# Side-chain replacements in an antibody Fv modelled against ribosomal protein uS17

The target is bacterial uS17, an RNA-binding protein of the small ribosomal subunit. The modelled site is a surface of β-strands with adjoining loops and a short helical segment.

Target sequence: MRTKTGTITSNKMQKTIVISVQTYKRHPKYKKRYMVSKKFYAHSDDPTKFNIGDTITISETKPISKLKHWKVVT

Starting Fv: VH: QVQLVQSGAEVKKPGSSVKVSCKASGYTFTVYVIHWVRQAPGQGLEWIGVIVTLDGTTAYNQKFKGRATITADKSTSTAYMELSSLRSEDTAVYYCARTTRDEYNPIPAMGVWGQGTLVTVSS VL: QIQLTQSPSSLSASVGDRVTITCSASSSVDYIYWYQQKPGKAPKAWIYKTSNLMSGVPSRFSGSGSGTDYTLTISSLQPEDFATYYCQQNYGSTRTFGGGTKVEIK

Predicted structure:
Amino acid sequence: MRTKTGTITSNKMQKTIVISVQTYKRHPKYKKRYMVSKKFYAHSDDPTKFNIGDTITISETKPISKLKHWKVVT
Amino acid sequence: QVQLVQSGAEVKKPGSSVKVSCKASGYTFTVYVIHWVRQAPGQGLEWIGVIVTLDGTTAYNQKFKGRATITADKSTSTAYMELSSLRSEDTAVYYCARTTRDEYNPIPAMGVWGQGTLVTVSS
Amino acid sequence: QIQLTQSPSSLSASVGDRVTITCSASSSVDYIYWYQQKPGKAPKAWIYKTSNLMSGVPSRFSGSGSGTDYTLTISSLQPEDFATYYCQQNYGSTRTFGGGTKVEIK
């Protein structure tokens, strides 16, 4: 089971929260790490329980929709 | 060492605005959010808002929406809180605060605080 | 917008006493956070997600509760524990602090 931990950036979508996950990648030329961010869309029965700026963990699930392959870990 | 250092005390007249800075050091600025909290003399804590420093996303206490503006400058690792249309009731110590972590996990509590900035609004 | 009511607003107790502070929310929340503040100092995060002690917090402190009713307990009060304690919630669209409970030495 894959999990991601990130920062909530939106709780205004229907049954969906948006989180930003920061990861490091290695620069191909310099072999040093640099930070990238990626948005993930996670299912929540009540998005209003979650606030912008909070840290949460999401887990991979079977696709609920085209963008929504994740759900909030309780 | 992780640190949040705020700008110095300010005295303001009613109707003006104030912008308080919060310079972060000792950690990667974009990994943690910054909250702003104020405390009037002899009173409790009041949450103003939060910024996700990575992308500039903000949320505000409805009481301050329209008067408070929270921003961040990634190049200087500095967050700002501006409060406009100042009134005497806005006299308070203004804090910035960062979320924290234990050795292994993020902790969503406000665990790192700036020293506070006294803003006095008087005529 | 959830209101948090702390009780009592202040208390006096002796070293060694068991102290209980309550925090009541106007509607159900998932977690409560607690902060300790001494005069002239910034608050310190004390307890997160209802019952988890921040690093460095003595084990005489504990937190519990669910729904609308939460408590912070000091099992045996020490001189360094006198301070003001604030509860805080993150449910809904904003963060709210309780009014604080000042703990004083008798």

Numbering runs sequentially along each chain and follows no antibody convention. The site includes target strand residues T7 to T9, S20, Q22, Y24, S37 and G53 to T57, helical T48 and K49, and loop residues N11 and F50 to I52. All structures and binding effects described here are computed, not measured. Each step is compared with the baseline, the best design up to that point.

## 1. Heavy-chain T30Y + P106Y, light-chain S93L

When these replacements are introduced into the starting design, predicted binding is weakened. Originally, the backbones of heavy-chain T30 and light-chain S93 hydrogen-bond to target Q22 and N51, respectively, and heavy-chain P106 rests against target T55. The variant cannot be placed reliably on the target, so its contacts are unknown. The larger side chains may crowd the interface, but none can be singled out. The starting design remains the baseline.

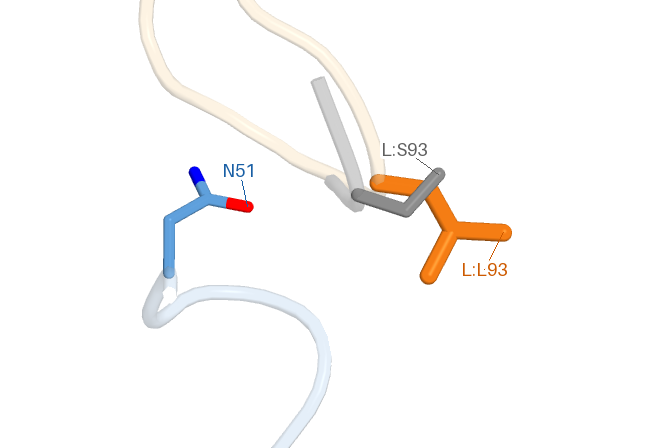
Light-chain S93L near target N51, with the variant laid onto the earlier pose, the old side chain gray, the new one orange and target residues blue. Only one of the repeated predictions is pictured each time, with dashes for its possible hydrogen bonds; some don't hold up in repeat predictions, and the text doesn't count them.

## 2. Heavy-chain L54V

Heavy-chain L54V, compared with the baseline, is predicted to enhance affinity. Leucine at this CDR-H2 position lies against target Q22 and S37, whereas valine only grazes these residues and target S20. Added contact therefore does not explain the gain. One inference is that a compact side chain is easier to accommodate against this polar patch. The replacement is carried forward.

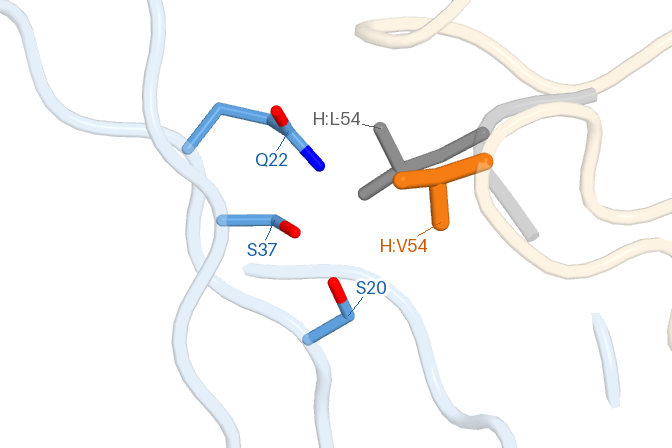
Heavy-chain L54V beside target S20, Q22 and S37.

## 3. Light-chain D30N + S93N

Following this pair of replacements, the Fv is modelled to bind more strongly. In CDR-L3, S93 makes only marginal contact with target N51 in the baseline. Asparagine hydrogen-bonds to target N11 and the backbone of target I52, lies against I52, and bonds through its own backbone to target N51. Its amide, both donor and acceptor, appears well matched to these loops.

In CDR-L1, D30N gives up a salt bridge to target K49. Light-chain N90 also loses its backbone bond to target N51, and light-chain Y91 its packing against target K49. The new bonds plausibly outweigh these losses, although neither replacement is tested alone. Both enter the baseline.

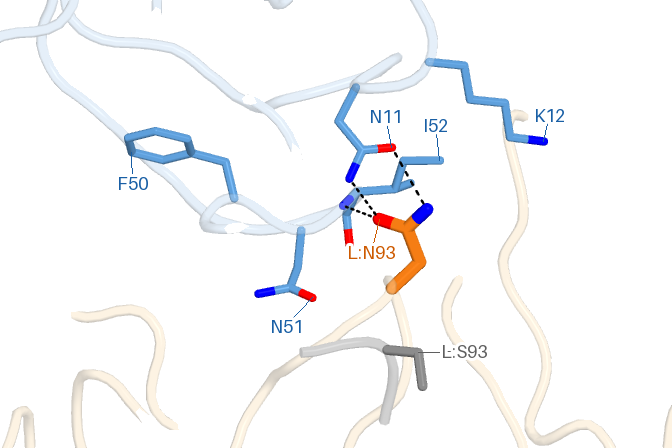
Light-chain S93N among target N11, N51 and I52.

## 4. Heavy-chain V33T + G56D, light-chain N93Y

This combination is expected to weaken binding. In CDR-H1, T33 keeps valine's contact with target G53 and adds a hydrogen bond to its backbone. Heavy-chain position 56 has no persistent target contact as either residue. Light-chain Y93 lies against target N11, K12 and T48 but lacks the hydrogen bonds of asparagine. That loss may dominate, despite new contacts elsewhere in the light chain. The baseline is kept.

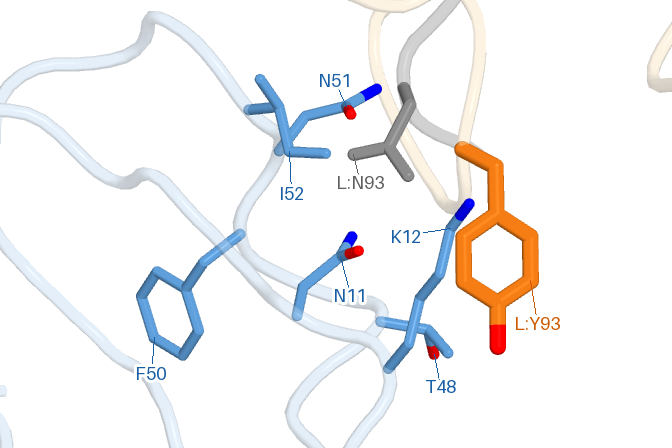
Light-chain N93Y with target N11, K12, T48, N51 and I52.

## 5. Light-chain Y91D

The Y91D variant looks, in the prediction, like a much worse binder than the baseline. Tyrosine at this CDR-L3 position bonds through its backbone to target N51, which aspartate scarcely reaches. Light-chain N90 regains its bond to that residue, but heavy-chain T57 and A59 lose contact with target T9 and I52, respectively. These distant losses suggest that exchanging the aromatic ring for a short, charged group alters how the whole Fv sits. Tyrosine is retained.

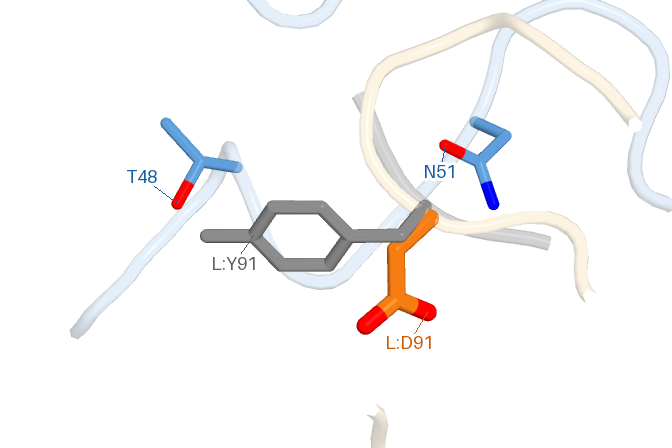
Light-chain Y91D near target T48 and N51.

## 6. Heavy-chain P108N, light-chain N30Q + T94Q

When these replacements are introduced into the baseline, computed binding is improved. In CDR-H3, P108 has no lasting contact, whereas N108 fits against target D54 and T55 and hydrogen-bonds to the T55 backbone. Nearby, heavy-chain P106 gains contact with target I56. Light-chain positions 30 and 94 only brush target K49 and N51, respectively, both before and after. An amide engaging the exposed strand backbone is the likeliest source of the gain, though its effect is not isolated. All three replacements are carried forward.

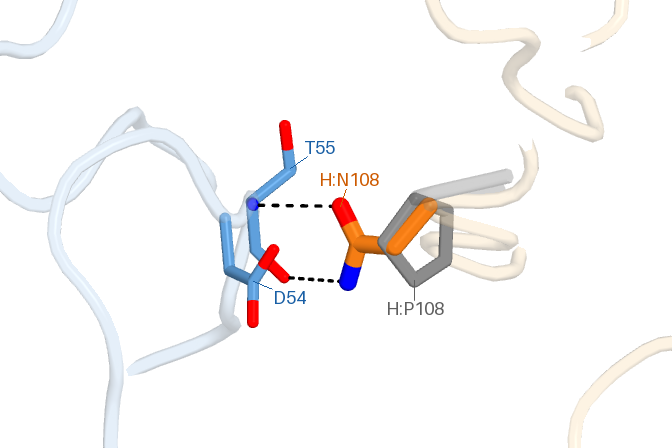
Heavy-chain P108N beside target D54 and T55.

## 7. Heavy-chain V52N + N108T, light-chain N93Y

This set, compared with the baseline, is predicted to reduce affinity sharply. It alters the CDR-H2 valine that meets target T7, the CDR-H3 asparagine bonded to target T55, and the CDR-L3 asparagine bonded to target N11, N51 and I52. No dependable bound arrangement emerges, so new contacts cannot be assigned. Disturbing several attachment points together may be more than the interface tolerates. The baseline stands.

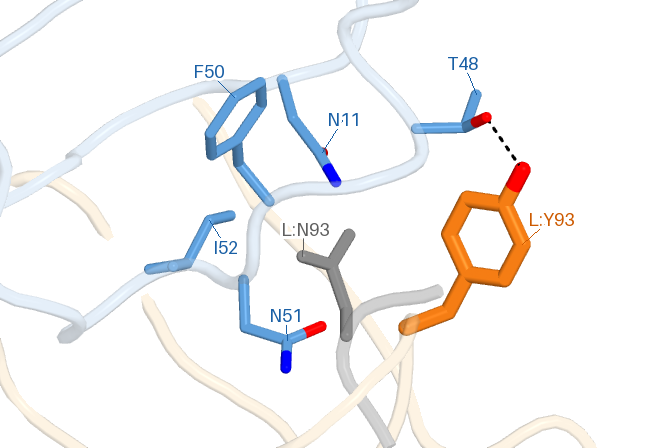
Light-chain N93Y with target N11, T48, N51 and I52.

## 8. Heavy-chain T30N + V52M + V54K

Following these replacements, the Fv is predicted to bind far more weakly. Heavy-chain N30 keeps the backbone bond to target Q22 but lacks threonine's additional hydrogen bond. Heavy-chain M52 spreads from target T7 onto I8, T9, I52 and G53, while heavy-chain K54 meets target S37 instead of Q22. Heavy-chain T28 loses its bond to target Y24, and heavy-chain T57 its contact with target T9. Although some packing is gained elsewhere, the long side chains may displace their neighbours from the strands. None is kept.

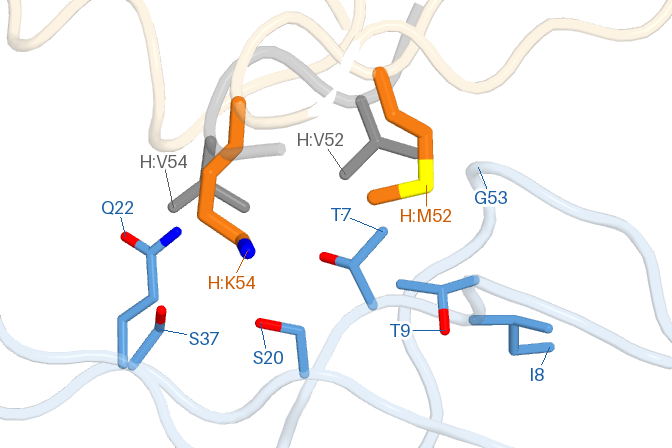
Heavy-chain V52M + V54K over target T7, T9, Q22 and S37.

## 9. Heavy-chain P106A

P106A is expected to leave binding about as it is. Proline contacts target T55 and I56, and alanine retains only T55. Neither the rigid ring nor the I56 contact therefore seems essential at this CDR-H3 position. With no clear gain, proline stays.

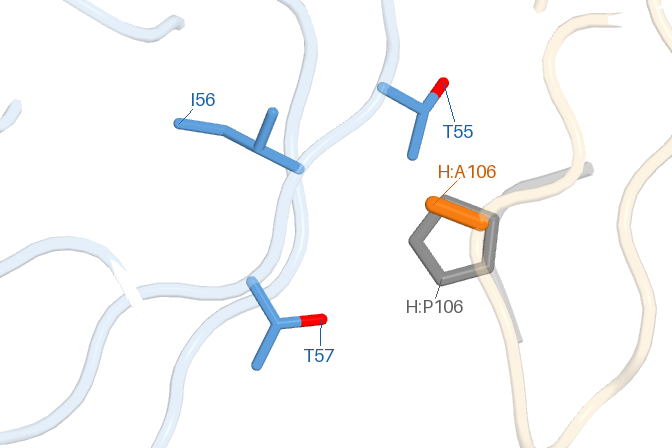
Heavy-chain P106A along target T55, I56 and T57.

## 10. Heavy-chain V52Y + R101K

As modelled, this variant looks like a worse binder than the baseline. Heavy-chain Y52 extends beyond target T7 to T9 and S20 and hydrogen-bonds to target Q22. Meanwhile, Q22 loses a hydrogen bond with heavy-chain T30 and its packing with heavy-chain V54. In CDR-H3, lysine hardly reaches target T55, against which arginine rests. Either the ring's intrusion or the diminished CDR-H3 contact could account for the result. The baseline is unchanged.

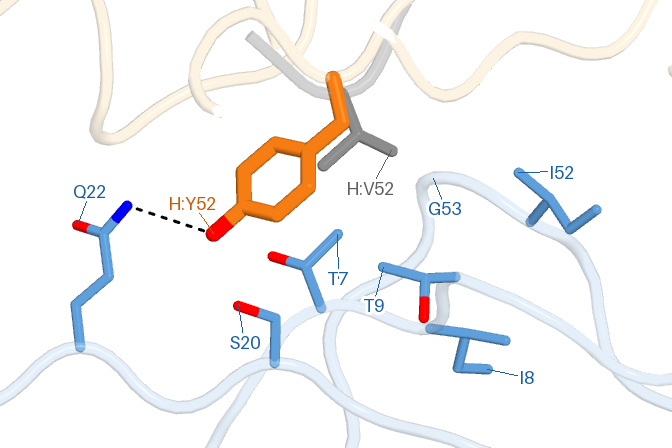
Heavy-chain V52Y with target T7, T9, S20 and Q22.

## 11. Heavy-chain V54H, light-chain G92Q + R95F

When these replacements are introduced, predicted binding is greatly weakened. Heavy-chain H54 hydrogen-bonds to target S20 and Q22, where valine simply contacts Q22. Light-chain Q92 adds packing and a backbone-to-backbone bond with target T48. Light-chain F95, however, merely lies against target N51, forfeiting arginine's salt bridge to target D54 and its bond to the target I52 backbone. Leaving that carboxylate without its positive partner is a plausible cause, although the bulkier histidine may contribute. The variant is set aside.

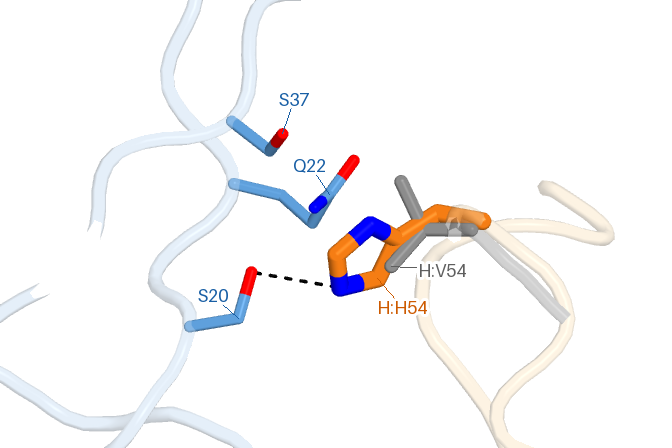
Heavy-chain V54H beside target S20, Q22 and S37.

## 12. Heavy-chain T57S

T57S, compared with the baseline, is predicted to preserve affinity. Both residues contact target T9 from CDR-H2, so threonine's methyl group appears dispensable. New contacts from heavy-chain D55 to target T9 and from light-chain Y91 to target K49 bring no evident benefit. Threonine remains.

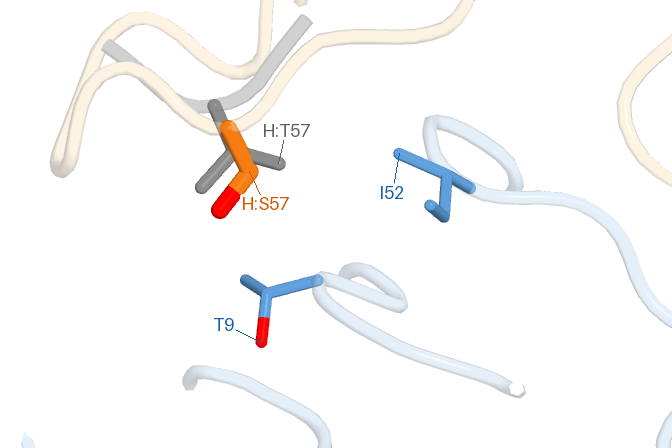
Heavy-chain T57S near target T9 and I52.

## 13. Light-chain Q30G + G92H

Following this pair, the Fv is computed to bind about as strongly as before. Light-chain Q30G removes only a glancing contact with target K49. Light-chain H92 keeps glycine's backbone bond to target N51 and adds packing and a backbone-to-backbone bond with target T48. Both positions seem permissive, unless opposing effects cancel. Neither replacement is adopted.

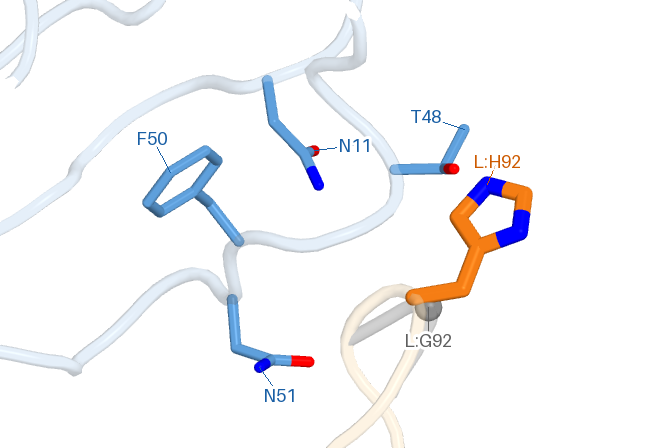
Light-chain G92H with target N11, T48, F50 and N51.

## 14. Heavy-chain D55N, light-chain Y91F + N93L

These replacements are expected to weaken binding. Heavy-chain position 55 stays at the fringe of target T9. Light-chain F91, lacking the hydroxyl, loses tyrosine's hydrogen bond and packing with target T48, as well as the backbone bond to target N51, and rests against target K49 instead. Light-chain L93 exchanges asparagine's hydrogen bonds for contact with target T48. Nonpolar packing seems a poor substitute for polar bonding here, though the individual effects are unresolved. The baseline is retained.

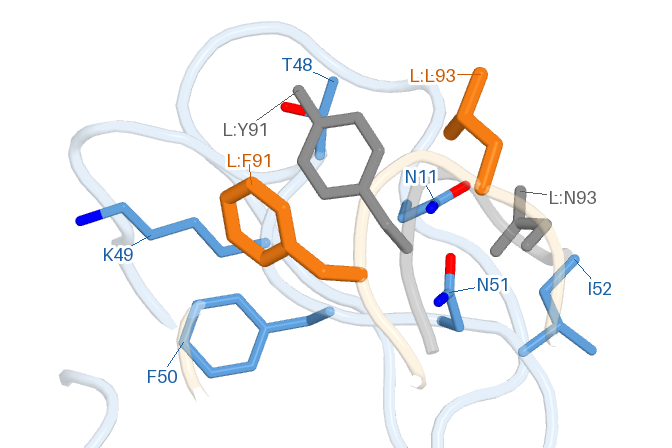
Light-chain Y91F + N93L among target N11, T48, K49, N51 and I52.

## 15. Heavy-chain V33H + T58Y + R101Q

In the prediction, this variant looks like a far worse binder than the baseline. Heavy-chain H33 keeps the contact with target G53 and adds packing and a hydrogen bond to target T7. Heavy-chain Y58, like threonine, only skims target I52. Heavy-chain Q101 stays against target T55 and gains a hydrogen bond to it. The contacts do not explain the decline; added bulk or the lost positive charge may matter. None of the replacements is kept.

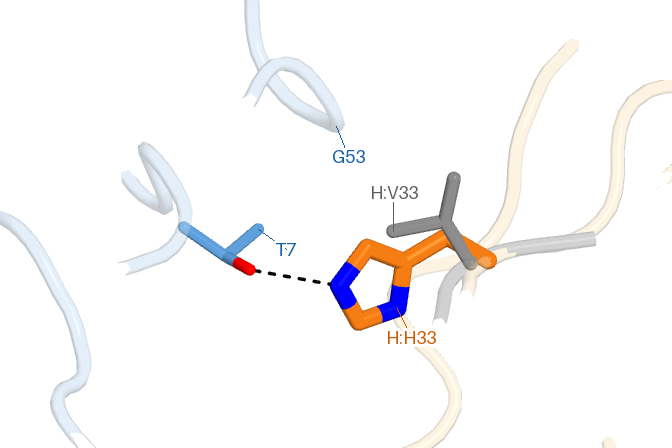
Heavy-chain V33H beside target T7 and G53.

## The resulting design

The best design is that of step 6, which differs from the start by heavy-chain L54V + P108N and light-chain D30Q + S93N + T94Q. It is predicted to bind far better than the starting Fv, with moderate confidence in the modelled interface.

Final Fv: VH: QVQLVQSGAEVKKPGSSVKVSCKASGYTFTVYVIHWVRQAPGQGLEWIGVIVTVDGTTAYNQKFKGRATITADKSTSTAYMELSSLRSEDTAVYYCARTTRDEYNPINAMGVWGQGTLVTVSS VL: QIQLTQSPSSLSASVGDRVTITCSASSSVQYIYWYQQKPGKAPKAWIYKTSNLMSGVPSRFSGSGSGTDYTLTISSLQPEDFATYYCQQNYGNQRTFGGGTKVEIK

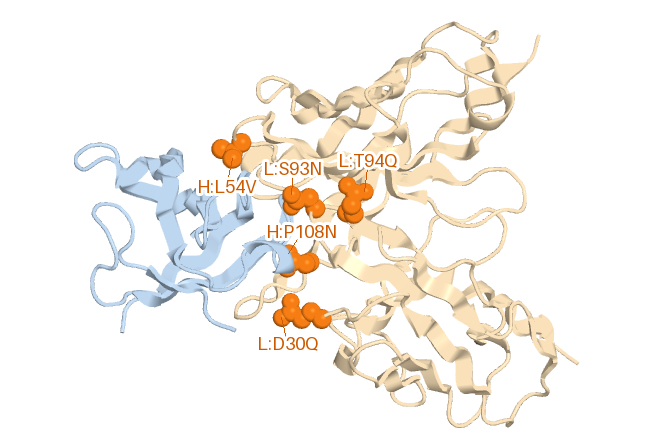
The whole final complex, with the target pale blue, the Fv pale orange and side chains that differ from the start as orange spheres.

## What the predictions favor

Around target N11 and T48 to D54, the predictions favor polar partners in CDR-L3: tyrosine at light-chain 91, asparagine at 93, and arginine at 95 to pair with target D54. Along the neighbouring strand, they favor asparagine at heavy-chain 108, bonded to the target T55 backbone, with arginine at heavy-chain 101 alongside. Facing target G53, T7 and Q22, compact valines fare best at heavy-chain 33, 52 and 54, while heavy-chain T28 and T30 hydrogen-bond to target Y24 and Q22. Of these preferences, only those at heavy-chain 54 and light-chain 91 rest on single replacements.

Heavy-chain 57 and 106 tolerate smaller residues, and light-chain 30 and 92 appear adaptable. The predictions argue against aspartate at light-chain 91, and against combinations that put leucine or aromatic rings in place of the polar groups at light-chain 93 and 95, or large side chains in place of the heavy-chain valines. On this surface, they favor preserving the existing polar bonds over adding contact through bulk.